# Fitting a minibinder to a PrcB-like protein

The binder covers an exposed strand edge on the protease stability complex PrcB-like protein, along with neighbouring hydrophobic side chains and a rim of charged residues.

Target sequence: MKMFALLLTVLLQGCSSDGNQESRVIDAVLIGKGNLYGNGDENIPRQNVVIYSPADWSLLMQKMDTRNPVSNSFSETNIDFNAFQIIAVFDEIKGNGGHTIDITQVAENEATIVVTLQNLNTGGGTSVKTQPFHIVKIPKSKKPVLFR

Starting 64-residue minibinder: QAQVFVPSADGRFYAYVDLDDDDEDDIVEFLRSAAAAGDERTFRSVVDEIRSRGLSATFRRFSQ

All structures and binding outcomes here are computed, not measured.

At the start, binder Q3 and F5 pair through backbone hydrogen bonds with target F147 and V145. Below, residues belong to the binder unless marked as the target's. Each mutant is built from and compared with the current lead, initially the starting design.

## The pairing strand and its surroundings

Do A2→M, V4→L and F5→W strengthen, weaken or preserve binding? In the first strand, A2 grazes target L146 and F147, V4 meets target L146, and F5 lies against target N48, V49, V50 and F147.

Result: They preserve it, by this estimate, and are not kept. M2 reaches target L146 and R148, and W5 hydrogen-bonds to the backbone of target N48, without evident net benefit.

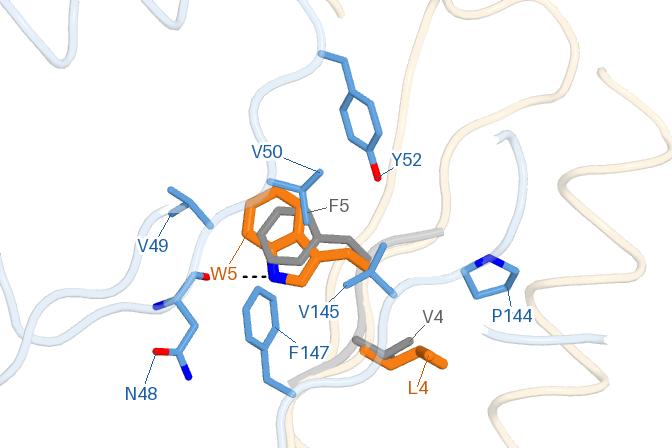
F5→W and V4→L by target N48, V49, V50 and F147, with old side chains gray, new ones orange and target residues blue. These views use one predicted model apiece and draw its polar contacts as dashes; the text follows the consensus of the predictions, so the two can differ.

Is A2→M with S63→D a good or bad idea? A2 skims the target strand, while loop residue S63 touches target A55 and hydrogen-bonds to target D56.

Result: A bad idea; predicted binding drops. No reliable placement emerges, so repulsion from target D56 is only a possibility.

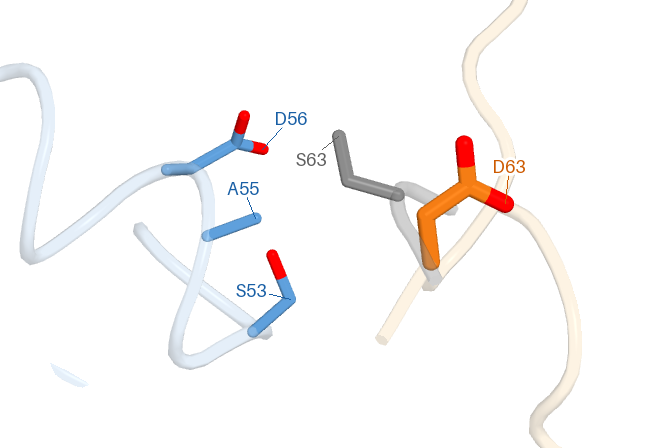
S63→D near target S53, A55 and D56.

What do P7→K and S63→R do to the interaction? P7, in the first strand, rests against target K142, and S63 contacts target A55 and D56.

Result: They loosen the modelled interaction. The binding geometry is uncertain, but lysine may sit poorly beside the target's own lysines.

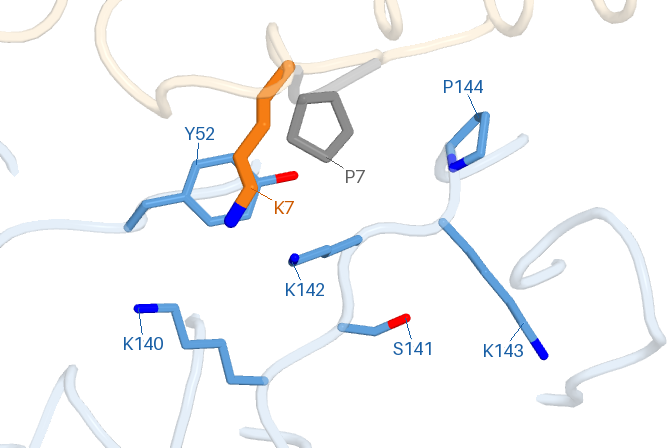
P7→K near target Y52, K140, K142 and K143.

Would F5→Y with I27→L mature affinity? F5 covers target V49, V50 and F147; I27, in the first helix, has no persistent target contact.

Result: No, predicted affinity erodes sharply. No dependable pose is found; burying a hydroxyl or disturbing the helix could be responsible.

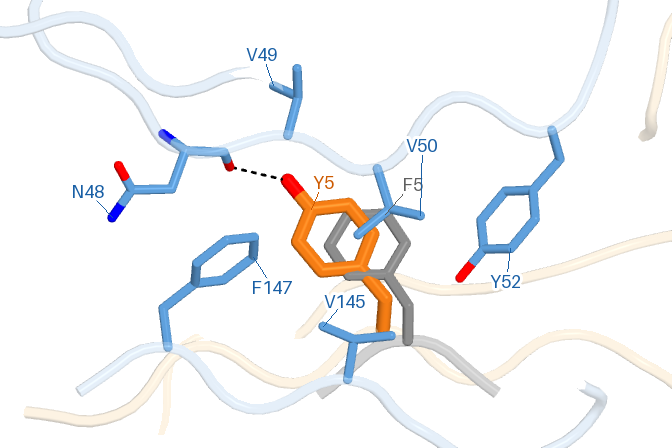
F5→Y by target V49, V50 and F147.

Do F5→M, E24→F and E49→I raise, lower or preserve binding? F5 occupies that hydrophobic patch, first-helix E24 touches target L146, and second-helix E49 has no regular target partner.

Result: They lower predicted binding. The complex is too uncertain to reveal which mutation matters.

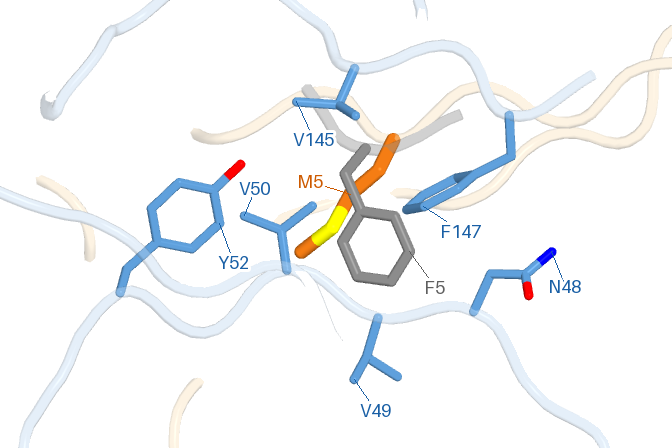
F5→M by target V49, V50 and F147.

## The helices and the strand edge

Do I27→M and R60→M strengthen, weaken or preserve binding? I27 lacks a lasting target contact, and third-strand R60 only brushes target D56.

Result: They weaken it greatly, by this estimate. The mutant has no trustworthy placement, and the sparse original contacts do not explain the loss.

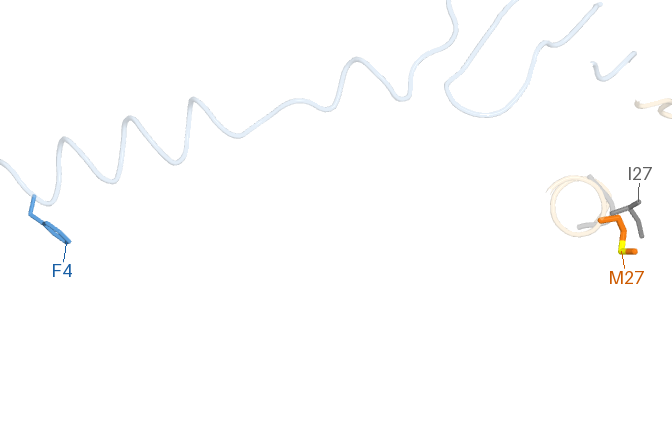
I27→M with target F4.

Is F5→I with I50→L a good or bad idea? F5 contacts target N48 and the hydrophobic patch; second-helix I50 makes no consistent target contact.

Result: Neither, really. Predicted binding holds steady, and the current lead stays. I5 retains target V49, V50 and F147, suggesting that an aromatic ring is not essential.

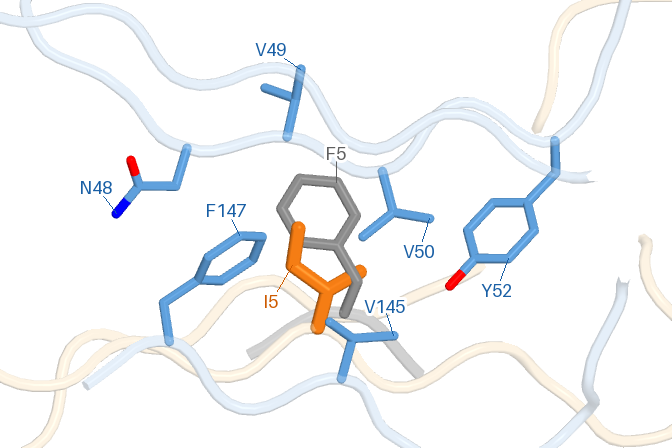
F5→I by target N48, V49, V50 and F147.

What do V4→L, F5→W and V28→L do to the interaction? V4 touches target L146, F5 covers the patch, and first-helix V28 has no stable target contact.

Result: They tighten the modelled interaction, and this mutant becomes the current lead. W5 hydrogen-bonds to the backbone of target N48, and L28 replaces R32 against target P144. The same strand mutations brought no gain alongside A2→M, so leucine's longer reach at 28 plausibly helps, though it is not tested alone.

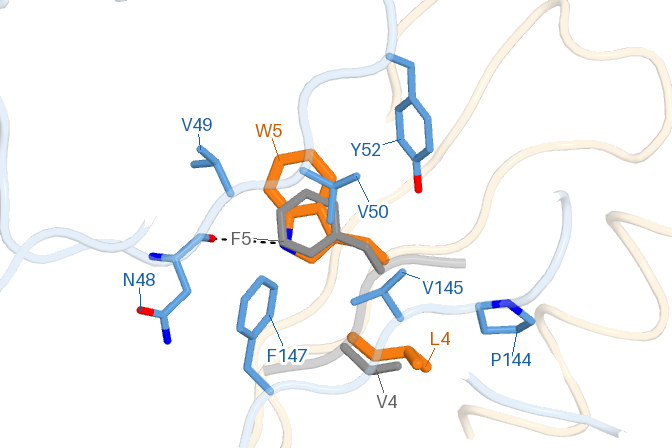
F5→W and V4→L by target N48, V50, P144 and F147.

Would Q3→W, P7→V and E24→Q mature affinity? Q3 pairs with target F147, P7 touches target Y52 and K142, and E24 meets target L146.

Result: No, computed affinity erodes steeply. Without a credible bound structure, the cause remains open.

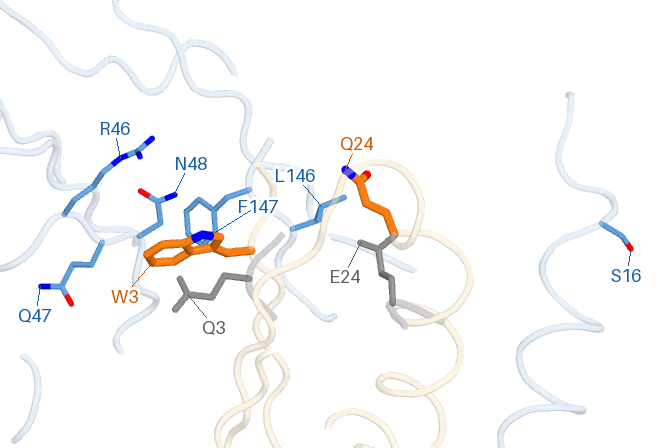
Q3→W and E24→Q near target N48, L146 and F147.

## The loops and the charged rim

Do A2→M and G11→D raise, lower or preserve binding? A2 grazes target L146 and F147; loop residue G11 has no regular target partner.

Result: They raise predicted binding, and both are carried forward. M2 lies against target L146 and R148, while D11 forms salt bridges with target K140 and K142. Charge pairing seems the likelier contributor, since earlier mutants containing M2 showed no gain.

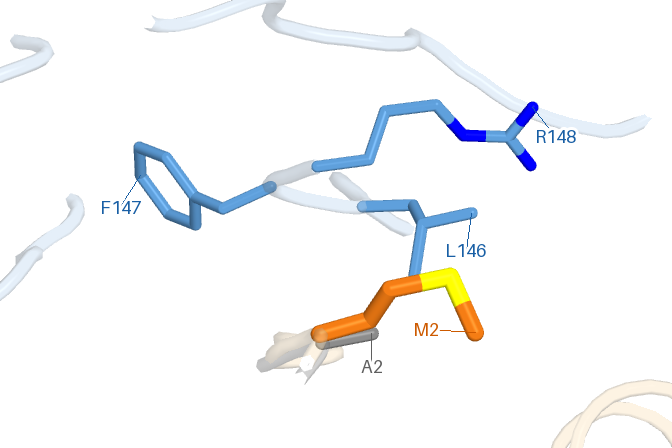
A2→M beside target L146, F147 and R148.

Do R32→D and F62→Y strengthen, weaken or preserve binding? First-helix R32 brushes target A111, and loop residue F62 rests on target Y52.

Result: They weaken it, by this estimate. D32 hydrogen-bonds to target N109 and Y62 adds target S53, but packing shifts: L28 moves from target P144 to target L146, which M2 loses. That rearrangement may outweigh the additions.

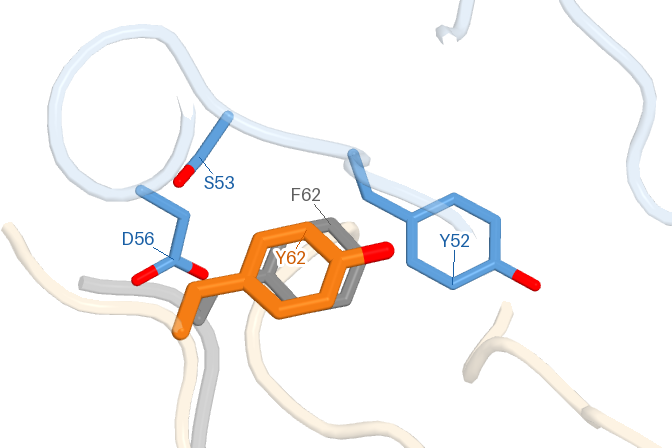
F62→Y beside target Y52, S53 and D56.

Is Q3→K with E24→N a good or bad idea? Q3 pairs with target F147, and E24 now forms a salt bridge with target R148.

Result: A bad idea; predicted binding drops heavily. No pose is convincing, but removing an acid and adding a base may disfavor this positively charged stretch of the target.

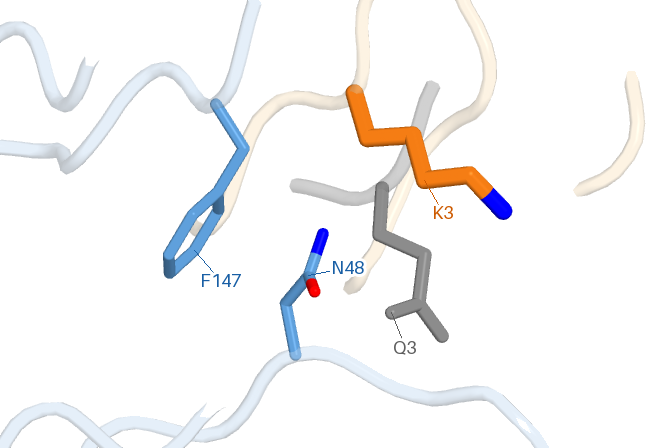
Q3→K near target N48 and F147.

What do the loop mutations S8→Q and S63→K do to the interaction? S8 has no lasting target contact; S63 meets target A55 and D56.

Result: They loosen the modelled interaction severely. Placement is uncertain and the cause unclear, although lysine might seem suited to acidic target D56.

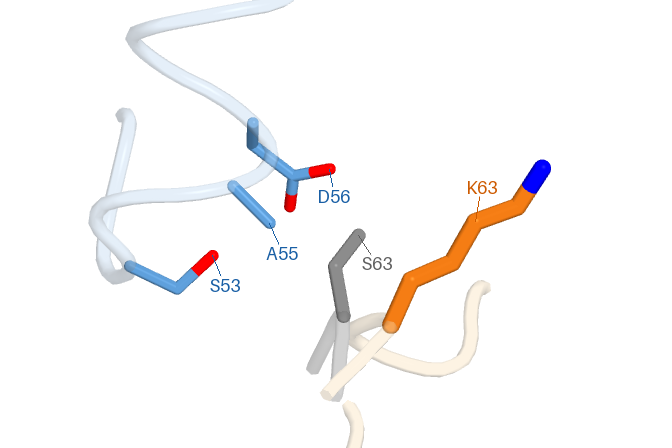
S63→K, laid onto the earlier design's pose, near target S53, A55 and D56.

Would F30→L with S63→D mature affinity? First-helix F30 makes no consistent target contact, while S63 still engages target A55 and D56.

Result: Yes, predicted affinity matures, and both join the current lead. Neither new residue holds a target contact, so the interface does not explain the gain. S63→D fared worse alongside A2→M, suggesting that context matters.

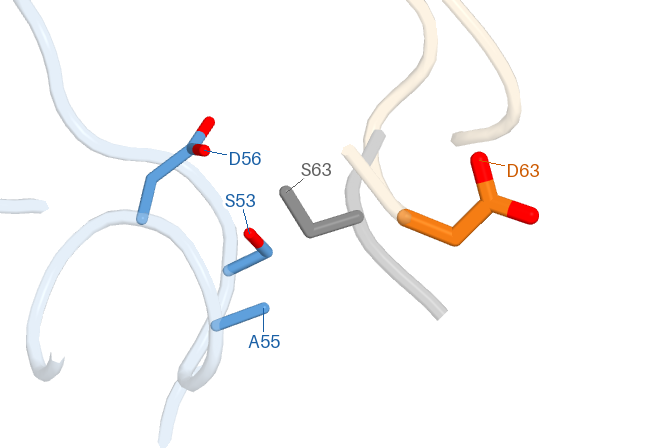
S63→D near target S53, A55 and D56.

## The binder's sheet and adjoining turns

Do L19→V, D23→N and D26→E raise, lower or preserve binding? Second-strand L19 skims target L146; loop D23 and first-helix D26 lack persistent target contacts.

Result: They raise predicted binding, and all are kept. They add no contacts, while M2 loses target L146 and W5 loses its hydrogen bond to target N48. An effect within the binder's own fold is possible.

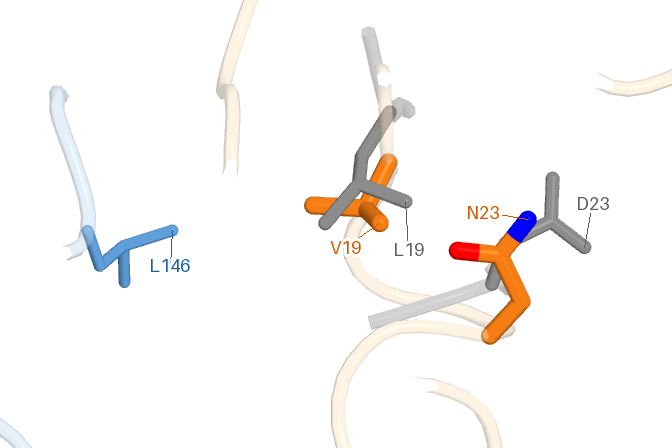
L19→V and D23→N with target L146.

Do Q3→M and V6→L strengthen, weaken or preserve binding? In the first strand, Q3 pairs with target F147 and V6 sits against target P144.

Result: They weaken it greatly, by this estimate. Both contacts survive and M2 regains target L146, but L28 loses target T112 and R32 loses target P144, contacts present in the current lead. The bulkier L6 may nudge the helix away.

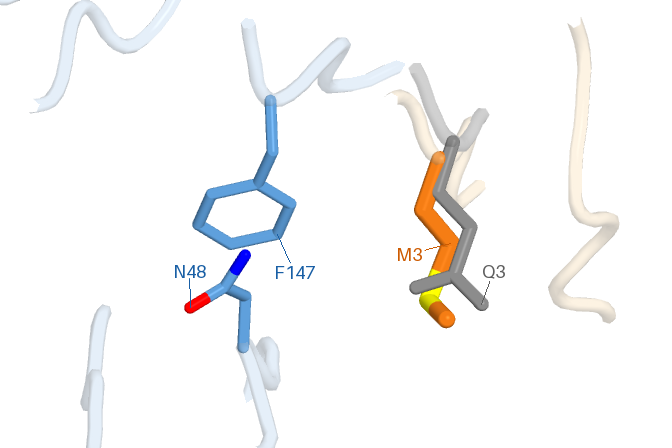
Q3→M near target N48 and F147.

Are A9→Y, D11→T and R60→N a good or bad idea? Loop residue A9 hydrogen-bonds through its backbone to target K142. Salt bridges link D11 to target K140 and K142, and R60 to target D56.

Result: A bad idea; predicted binding plunges. Y9 leans on target K142, but the hydrogen bond and salt bridges disappear, which probably explains the loss.

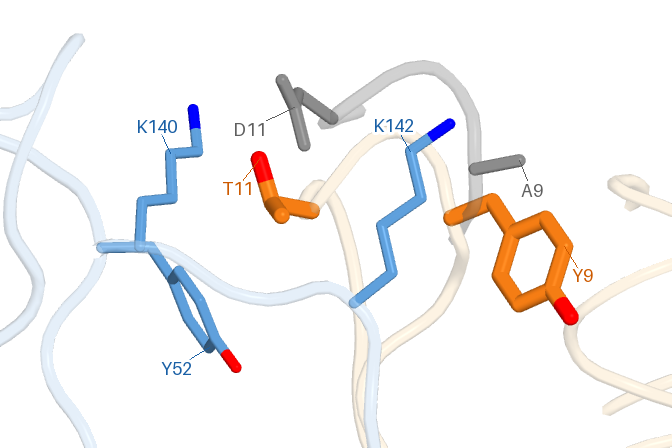
D11→T and A9→Y near target Y52, K140 and K142.

## The whole interface

The best design carries A2→M, V4→L, F5→W, G11→D, L19→V, D23→N, D26→E, V28→L, F30→L and S63→D. It is predicted to bind far better than the start, with a confidently modelled interface.

Final sequence: QMQLWVPSADDRFYAYVDVDDDNEDEILELLRSAAAAGDERTFRSVVDEIRSRGLSATFRRFDQ

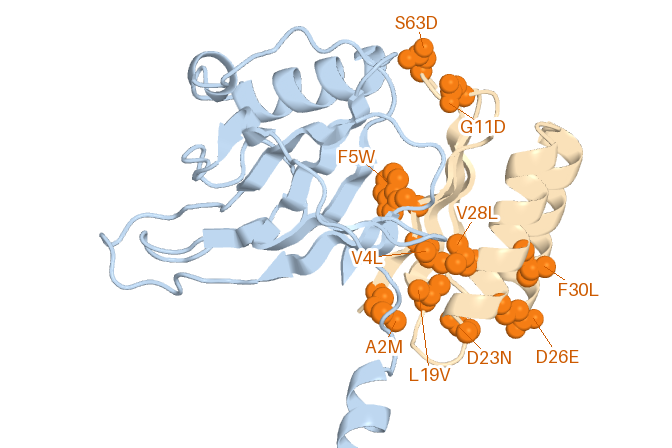
The final complex, with the target pale blue, the binder pale orange and side chains that differ from the start as orange spheres.

The predictions favor a strand whose positions 3 and 5 pair with target F147 and V145. Position 5 suits a large hydrophobic side chain over target V49, V50 and F147: tryptophan here, with phenylalanine or isoleucine also plausible. Around it, nonpolar L4 meets target L146, V6 and L28 meet target P144, and P7, Y14 and F62 surround target Y52.

At the rim, they favor complementary charges: D11 for target K140 and K142, E24 for target R148, and R60 for target D56. They disfavor mutants that remove those charges, replace Q3 or P7, enlarge V6, put tyrosine or methionine at 5, or put a basic residue at 63, though each warning comes from mutations tested in combination.